Biochemist: The target is the FAD assembly factor SdhE from Palleronia.

Target sequence: MSVDDTTLRRLKMRSMRRGMREMDLILSAWAETRLATLSPEEVATYEAFLNENDQDLYRWISGQEPAPPVYAGLVTDIAAVTKERAESAKSDII

Starting minibinder sequence: SEEELERLVDEFYLILIALFIELNKEKDKEERKKIIKELKELFKKIIRVFKRYDASKEIKREIYEFFARMVKNNKDEELQSLKDEFGDYLFD

The predicted pose of the binder on its target:
Amino acid sequence: MSVDDTTLRRLKMRSMRRGMREMDLILSAWAETRLATLSPEEVATYEAFLNENDQDLYRWISGQEPAPPVYAGLVTDIAAVTKERAESAKSDII
Amino acid sequence: SEEELERLVDEFYLILIALFIELNKEKDKEERKKIIKELKELFKKIIRVFKRYDASKEIKREIYEFFARMVKNNKDEELQSLKDEFGDYLFD
């Protein structure tokens, strides 16, 4: 079973349009490479994650407080992608 | 160009976020100093970018406020001092 293209497009738009700059950048970077690789179960988890408050999302991703267990793996992967993109950015401009 | 400035600003945001992710996890005093040194180098580069592209006051304020929010969450006097120094530079 695979996630349909309409759902992926909707989730991509929601990832890019958060209204908090930190979250726009973090989730855009992650969604670009990871969103299409998710199983239907992982998509459901991500969709629930996107419904949480953006300040909470940032606190979890940045390590300021632990994420709810249901999101722990997702948060770890998001933080890892953010670090990877930041290292590429350093190489590109520094 | 304005598009190039926006791209560079987005890249600096990502680097800044990543450094704060590491800083939030790091308790060792010497390792924290290394991360803060990286922050100082990052600010030198963004200042050069601001001059090169004649960045607007609005872009400078946005970046300052972004950094200030991240510092507020860290309760670190060295970070607070860096924030104040950066603010003085941008708005003098």

Structural biologist: The complexes are all modeled, so structures and binding outcomes alike are predictions, not measurements.

Biochemist: The first design makes Asp10→Asn and Glu11→Gln in the binder's first helix. Is that a predicted gain, a loss, or neutral for binding?

Structural biologist: A gain, and it becomes the reference. Asn10 still lies against target Leu25 and trades a salt bridge to target Arg21 for a hydrogen bond, while binder Glu6 picks up a bridge to that arginine. Gln11 keeps the contact with target Ala89 without putting a negative charge beside target Asp92. Relieving that repulsion may help, though the two changes aren't separated.

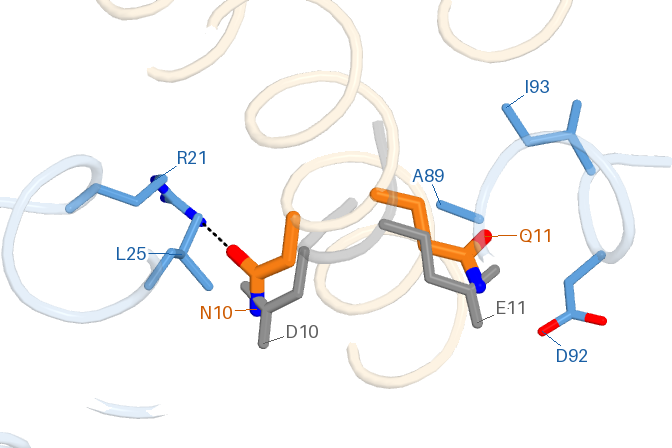
Asp10→Asn and Glu11→Gln near target Arg21, Leu25, Ala89 and Asp92, with old side chains gray, new ones orange and target residues blue. In every panel, a dashed line is a polar contact in that particular model; the text follows the consensus of the predictions, so the two can differ.

Biochemist: Is modeled binding gained or reduced with Phe12→Asp and Phe66→Asp?

Structural biologist: Reduced, so the reference stays. Binder position 12 loses its faint contact with target Ile93. In the third helix, Phe66 rests on target Glu22 and Tyr58, whereas Asp66 bridges to target Arg21. The new charge pair apparently can't make up for two missing rings.

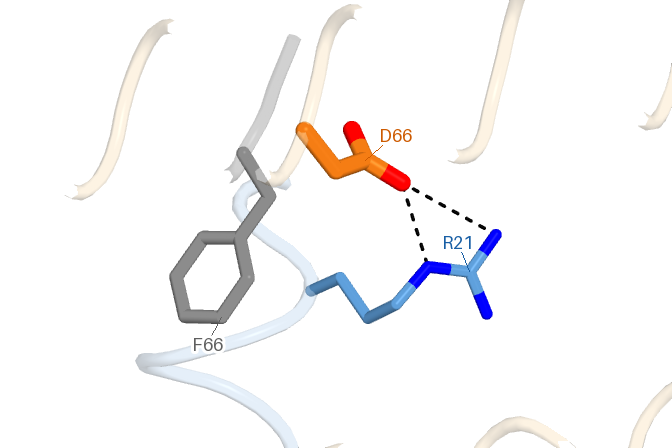
Phe66→Asp near target Arg21, with the old binder laid onto the new pose.

Biochemist: How would you classify the predicted effect on affinity of Gln11→Gly, Leu14→Phe, Ile21→Arg and Glu26→Ser?

Structural biologist: Enhancing, and all four carry into the new reference. In the first helix, Leu14 reaches only target Leu25, but Phe14 also spans Ala29, Thr82, Arg85 and Ala86. The binder's Arg21 gives up Ile21's contacts with target Thr82 and Lys83 but hydrogen-bonds to the backbone of target Ile61. The broader packing and new bond are plausible contributors, since Gly11 only grazes target Ala89 and Ser26, in a loop, has no lasting contact.

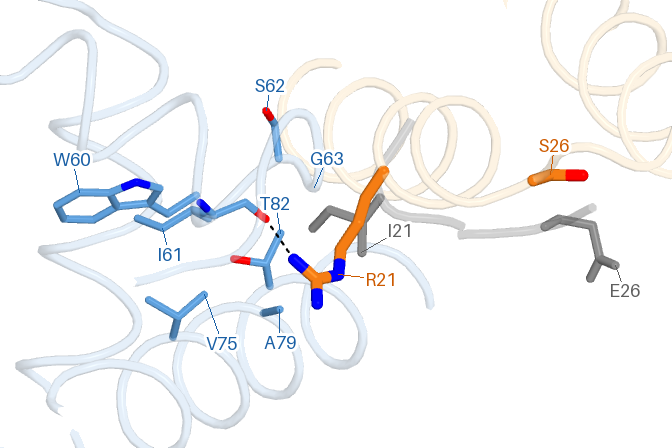
Ile21→Arg and Glu26→Ser, shown with target Ile61, Ser62, Ala79 and Thr82.

Biochemist: With Gly11→Gln and Lys75→Gly, which way does predicted binding move?

Structural biologist: Neither way appreciably, and we keep the reference. Gln11 meets target Ala89 and Ile93 and hydrogen-bonds to Asp92, while binder Phe14 slips off target Thr82. The binder's loop position 75 stays clear of the target. Extra contacts don't guarantee a better design.

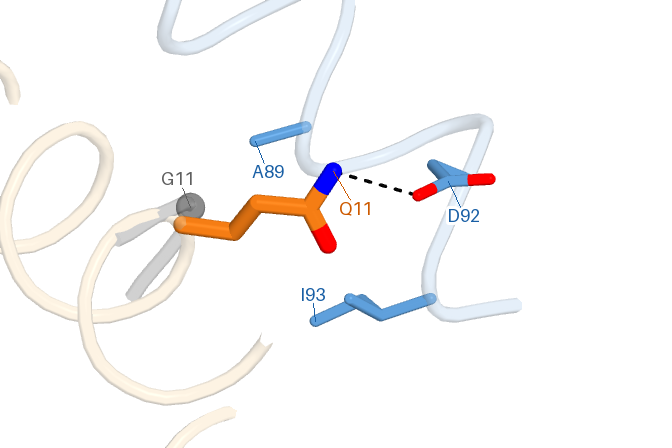
Gly11→Gln beside target Ala89, Asp92 and Ile93.

Biochemist: What label do the predictions give Val9→Thr with Lys33→Glu: gain, loss or neutral?

Structural biologist: Loss, so neither is kept. Either residue at binder position 9 just brushes target Arg21, and position 33, in the second helix, is away from the interface. Binder Asn73 loses its hydrogen bond to target Gln64, but the changed residues' own contacts don't explain the result.

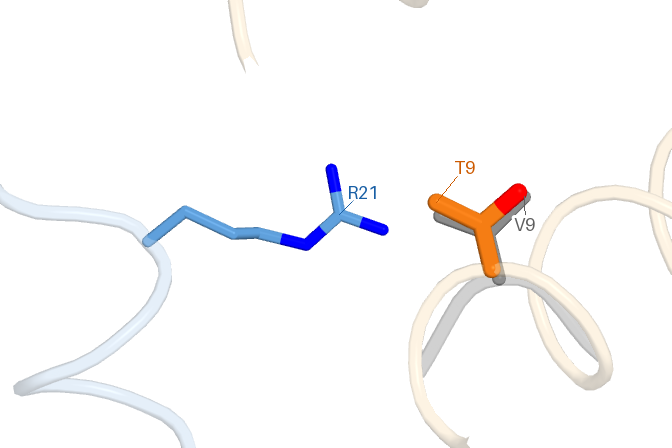
Val9→Thr beside target Arg21.

Biochemist: Do Phe14→Tyr, Arg21→Gln and Arg69→Ile gain or reduce computed binding?

Structural biologist: They reduce it, and the reference holds. Tyr14 adds a hydrogen bond to the backbone of target Leu25 but leaves Thr82. The shorter Gln21 still bonds to target Ile61 but no longer reaches Ala79. In the third helix, uncharged Ile69 can't replace Arg69's salt bridge with target Glu22. Any of these could contribute.

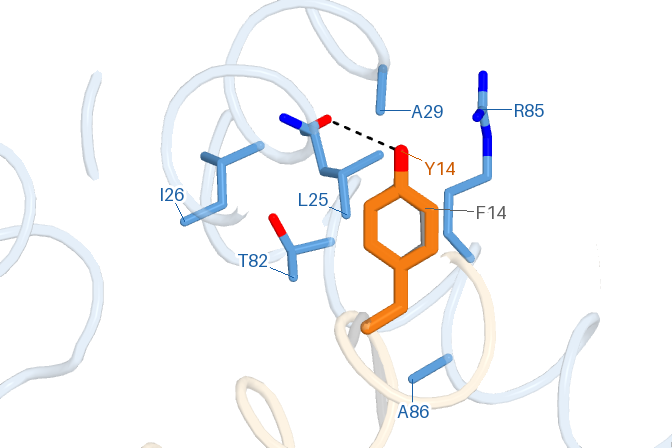
Phe14→Tyr among target Leu25, Ala29, Thr82, Arg85 and Ala86.

Biochemist: Take Asn10→Lys, Asn24→Ser, Arg48→Lys and Glu62→Gln. Enhancing, neutral or detrimental for predicted affinity?

Structural biologist: Strongly detrimental, and none is retained. Target Arg21 loses both its hydrogen bond from binder Asn10 and its salt bridge from Glu62 in the binder's third helix, and lysine is a poor chemical partner for arginine. Ser24 keeps Asn24's bond to the backbone of target Ser62 but loses contact with Gly63 and Gln64. Binder position 48 has no steady contact either way.

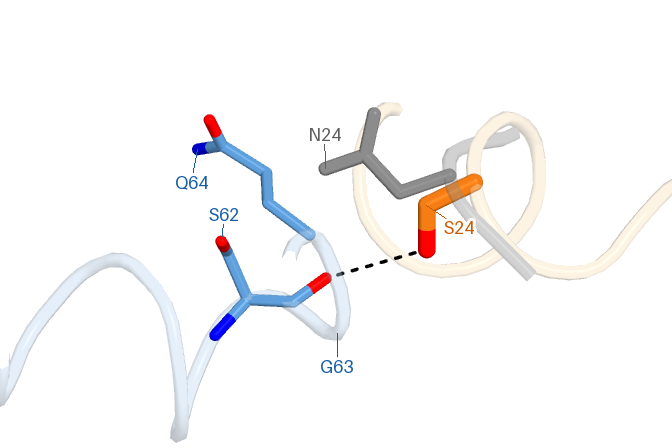
Asn24→Ser beside target Ser62, Gly63 and Gln64.

Biochemist: What direction does modeled binding take with Phe12→Glu and Ile15→Leu?

Structural biologist: Steeply downward, leaving the reference in place. Phe12 and Ile15, in the binder's first helix, normally cover target Ala86, Ala89, Lys90 and Ile93 between them. Here the pose shifts: Glu12 hydrogen-bonds to target Tyr58, and Leu15 lies against target Glu22 and Leu25. The original greasy pair may help hold the helix in position.

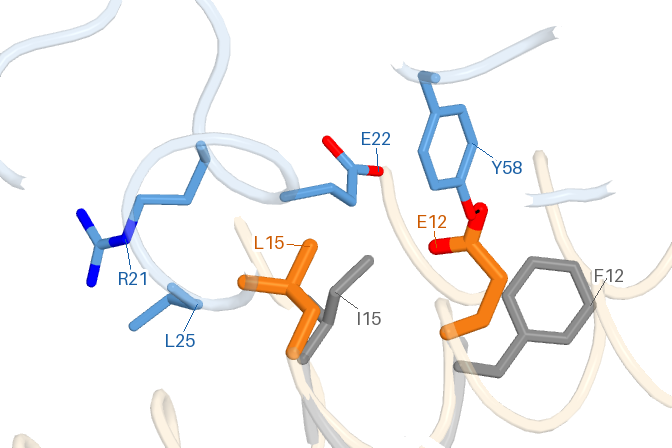
Phe12→Glu and Ile15→Leu with target Arg21, Glu22, Leu25 and Tyr58, the old binder laid onto the new pose.

Biochemist: Are Phe14→Glu, Ile17→Pro and Arg69→His an expected gain, a loss, or neutral?

Structural biologist: A large loss, so all are dropped. Glu14 forms a salt bridge with target Arg85 but abandons the ring's other partners. Pro17 keeps target Ile26, loses Glu22 and Thr82, and may distort the first helix, since proline lacks a backbone NH. His69 meets target Met20 and Tyr58 instead of pairing with Glu22.

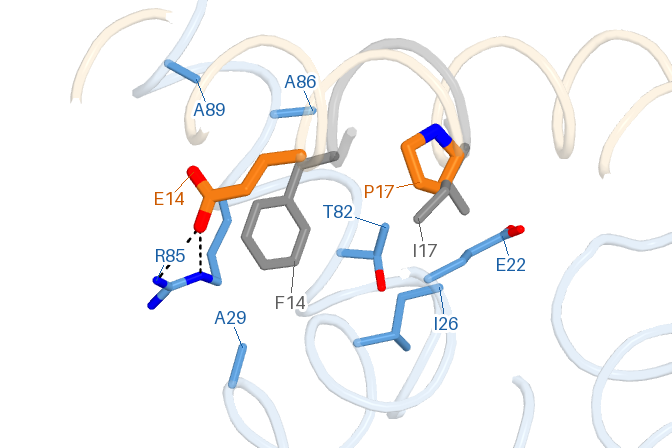
Phe14→Glu and Ile17→Pro near target Glu22, Ile26, Thr82 and Arg85.

Biochemist: Is predicted binding gained or reduced with Glu6→Leu, Glu38→Asp and Met70→Gln?

Structural biologist: Neither; it's about the same, and the reference stands. Leu6 forfeits the salt bridge to target Arg21, and Asp38, in the second helix, loses a marginal contact with target Lys90. In the third helix, Gln70 keeps methionine's contact with target Tyr58 and adds a hydrogen bond. The effects may cancel, or each may be small.

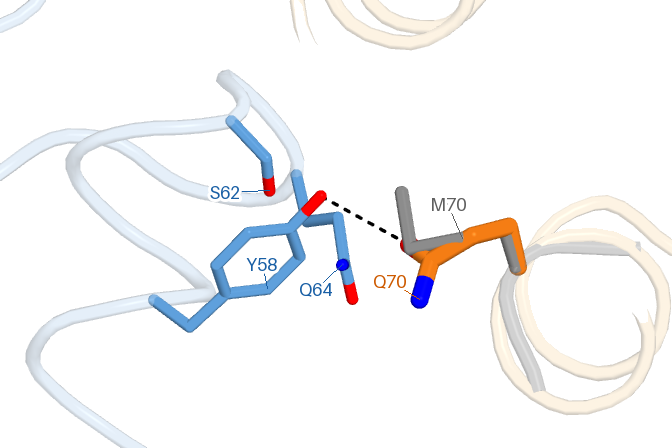
Met70→Gln near target Tyr58, Ser62 and Gln64.

Biochemist: Classify Asn10→Asp, Phe14→Leu and Ser81→Lys by their effect on modeled affinity.

Structural biologist: Detrimental, so we stay with the reference. The binder takes a different pose, with Asp10 leaving target Arg21 and Leu25 for Thr82, Lys83 and Ala86. Leu14 keeps most of the ring's partners, exchanging target Ala29 for Ile26, and position 81, in the fourth helix, remains out of contact. Undoing the two earlier changes may loosen the first helix's placement.

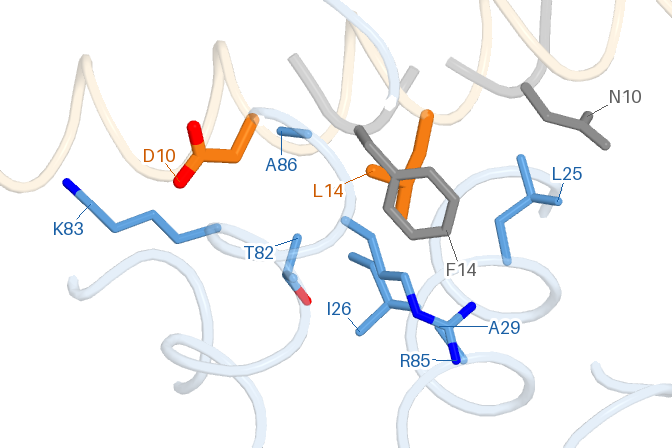
Asn10→Asp and Phe14→Leu near target Leu25, Ile26, Thr82, Lys83 and Ala86.

Biochemist: And the direction of predicted binding with Val9→Thr, Asn10→Asp, Met70→Asn and Asn73→Ala?

Structural biologist: Sharply downward, and the reference is unchanged. No reliable placement of the binder emerges, so I can't describe new contacts. In the reference, Asn10 hydrogen-bonds to target Arg21, Val9 skims it, Met70 meets target Tyr58, and Asn73 bonds to target Gln64. Alanine can't make that last bond, but the blame can't be assigned.

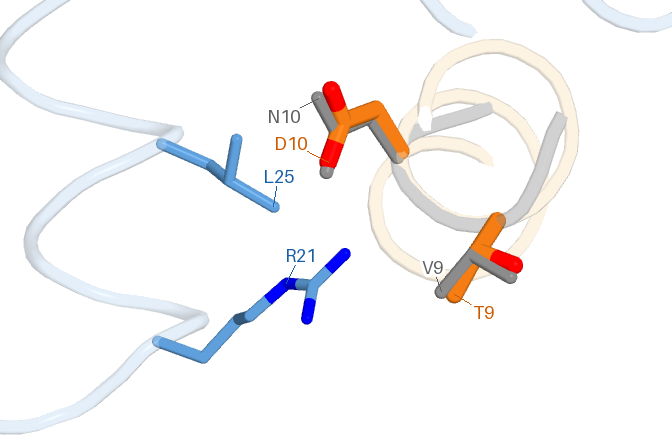
Asn10→Asp and Val9→Thr near target Arg21 and Leu25, with the variant laid onto the earlier design's pose.

Biochemist: How would you label Gly11→Gln, Lys25→Leu and Met70→Asn for computed binding?

Structural biologist: A gain, making this the reference. Gln11 again meets target Ala89 and Ile93 and bonds to Asp92. Asn70 lies against target Tyr58 and adds a hydrogen bond, which suits tyrosine's hydroxyl. Binder Leu25, like the lysine, hardly reaches target Gly63. Binder Val9, Ile15 and Ile17 also gain contacts, with target Arg21, Ile93 and Tyr58 respectively. Gln11 and Asn70 each appear in an earlier design that doesn't improve, so the benefit may depend on the combination.

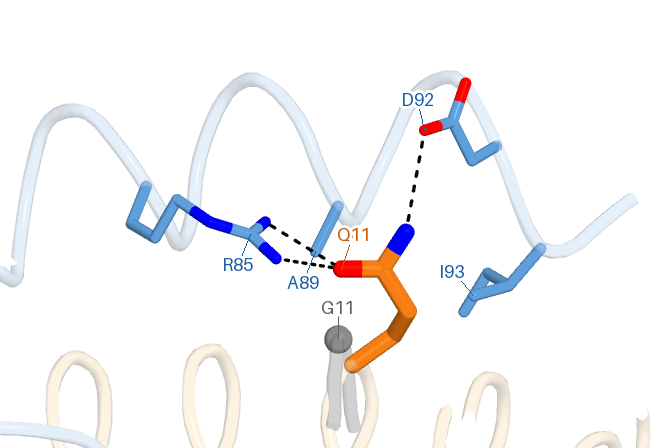
Gly11→Gln near target Arg85, Ala89, Asp92 and Ile93.

Biochemist: Do the models show binding gained or reduced with Asn10→Val, Phe20→Thr and Arg21→Val?

Structural biologist: Reduced, so these go no further. Valine's side chain can't hydrogen-bond, so Val10 keeps target Leu25 but loses target Arg21, and Val21 keeps target Ser62 but loses the Ile61 backbone, along with its reach to Ala79. Binder position 20 stays peripheral. The missing bonds are a likely cost.

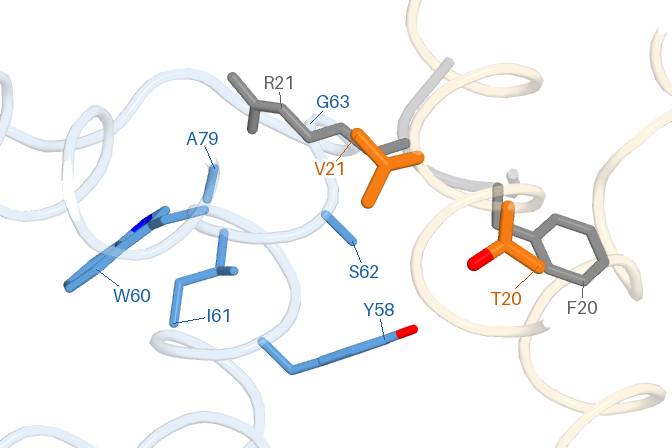
Arg21→Val and Phe20→Thr near target Tyr58, Ile61, Ser62 and Ala79.

Biochemist: Are Glu6→Asp, Tyr13→Glu, Arg21→Asp and Glu62→Phe enhancing, neutral or detrimental to expected affinity?

Structural biologist: Very detrimental, and the reference remains. Binder positions 6 and 62 both lose salt bridges to target Arg21. Glu13 makes one, but sets a negative charge near target Glu22, where Tyr13 simply rests across Arg21, Glu22 and Leu25. Binder Asp21 can't donate a hydrogen bond to the target's Ile61 backbone. Lost pairings and new repulsion probably add up.

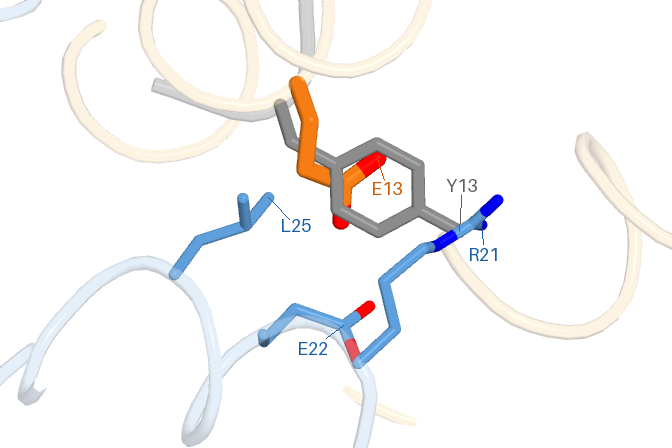
Tyr13→Glu beside target Arg21, Glu22 and Leu25.

Biochemist: Which way do Asn10→Leu and Arg21→Tyr send predicted binding?

Structural biologist: Far downward, so neither is adopted. Leu10 holds on to target Leu25, and Tyr21 covers target Ile61, Ser62, Gly63 and Ala79, but both positions lose their hydrogen bonds. Binder Glu6's bridge to target Arg21 and Gln11's bond to target Asp92 also go. Bulk seems a poor substitute for polar pairing here.

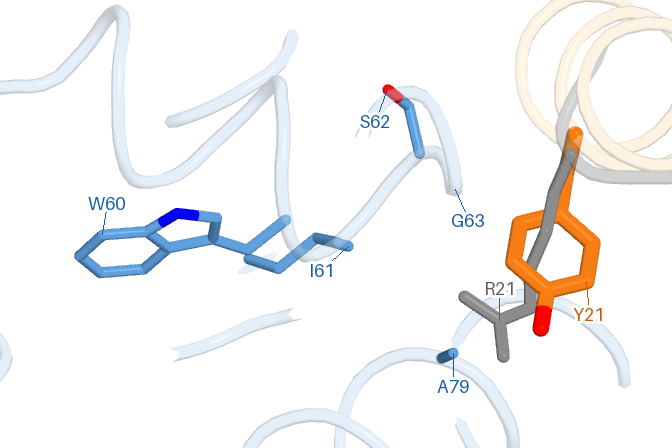
Arg21→Tyr near target Ile61, Ser62, Gly63 and Ala79.

Biochemist: Gain, loss or neutral in the predictions for Ile17→Glu, Leu25→Met and Phe66→Met?

Structural biologist: Loss, and we keep the reference. Glu17 hydrogen-bonds to target Tyr58, but loses Ile17's contact with Glu22 and puts a charge against greasy Ile26, which may be costly. Met66 retains target Glu22 but not Tyr58. Binder Met25 sits more firmly on target Gly63, evidently without compensating.

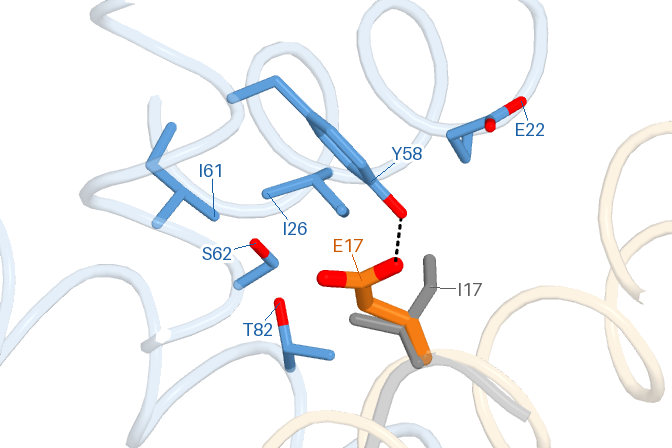
Ile17→Glu among target Glu22, Ile26, Tyr58 and Thr82.

Biochemist: With Asn24→Thr and Phe66→Ile, is computed binding gained or reduced?

Structural biologist: Greatly reduced, so the reference holds. At the end of the first helix, Thr24 touches only target Gln64, losing Gly63 and the bond to the Ser62 backbone. Ile66 keeps target Glu22 but misses Tyr58. These branched side chains may lack the reach of the amide and the ring.

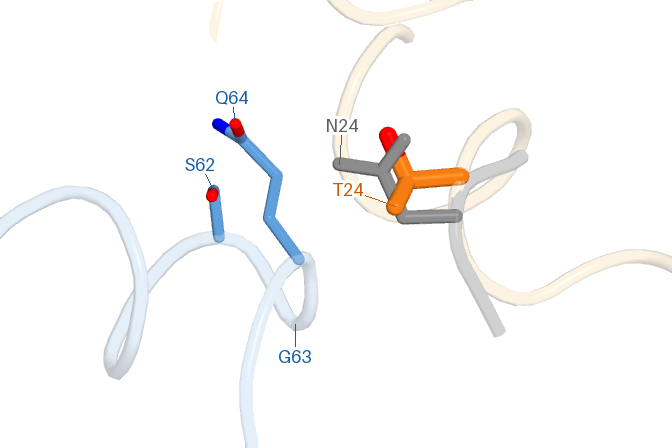
Asn24→Thr beside target Ser62, Gly63 and Gln64.

Biochemist: How do you classify the predicted effect of Glu6→Asp, Leu42→Ala and Phe66→Ala on affinity?

Structural biologist: Detrimental, and they aren't kept. Asp6 preserves the bridge to target Arg21 this time, and Ala42, in the second helix, gives up only a faint contact with target Ile93. Ala66 loses target Tyr58 and scarcely reaches Glu22. The ring is the likeliest cost, as every replacement tried there loses Tyr58.

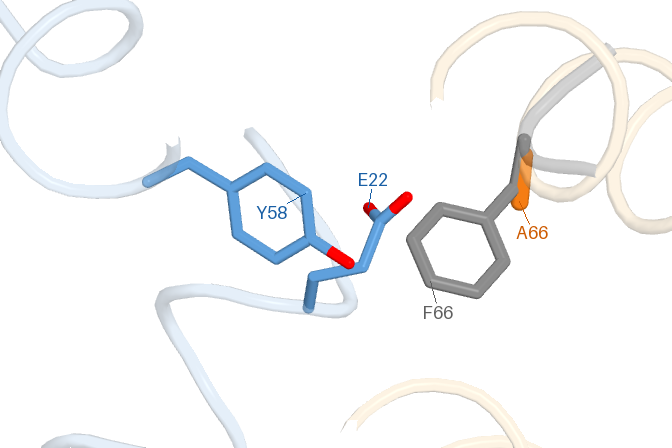
Phe66→Ala near target Glu22 and Tyr58.

Biochemist: Which design comes out best overall?

Structural biologist: The one carrying Asp10→Asn, Glu11→Gln, Leu14→Phe, Ile21→Arg, Lys25→Leu, Glu26→Ser and Met70→Asn relative to the start. It is predicted to bind far better than the starting design, with a confidently modeled interface.

Its sequence is: SEEELERLVNQFYFILIALFRELNLSKDKEERKKIIKELKELFKKIIRVFKRYDASKEIKREIYEFFARNVKNNKDEELQSLKDEFGDYLFD

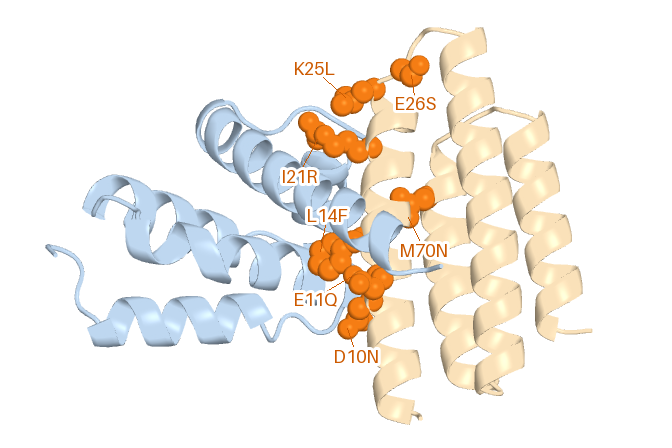
The whole final complex, with the target pale blue, the binder pale orange and side chains that differ from the start as orange spheres.

Biochemist: So what does this target want from a binder?

Structural biologist: No change is tested alone, so these are inferences. The predictions favor a first helix with a hydrophobic face: Phe14 across target Leu25, Ala29, Arg85 and Ala86, Ile17 against Ile26 and Tyr58, Tyr13 over Arg21 and Glu22, and Phe12 and Ile15 at Ile93. From the third helix, they favor the Phe66 ring on target Glu22 and Tyr58.

Around that, they favor well-matched polar groups. Binder Asn10 and Glu62 engage target Arg21, with Glu6 apparently more dispensable, and binder Arg69 pairs with target Glu22. Binder Arg21 and Asn24 bond to the target backbone at Ile61 and Ser62. The binder's amides at 11, 70 and 73 suit target Asp92, Tyr58 and Gln64, though glycine is tolerated at 11.

They disfavor acids on the hydrophobic face or beside target Glu22 and Asp92, proline within the first helix, losing the ring at binder position 66, and trading the hydrogen bonds at binder positions 10 and 21 for packing alone.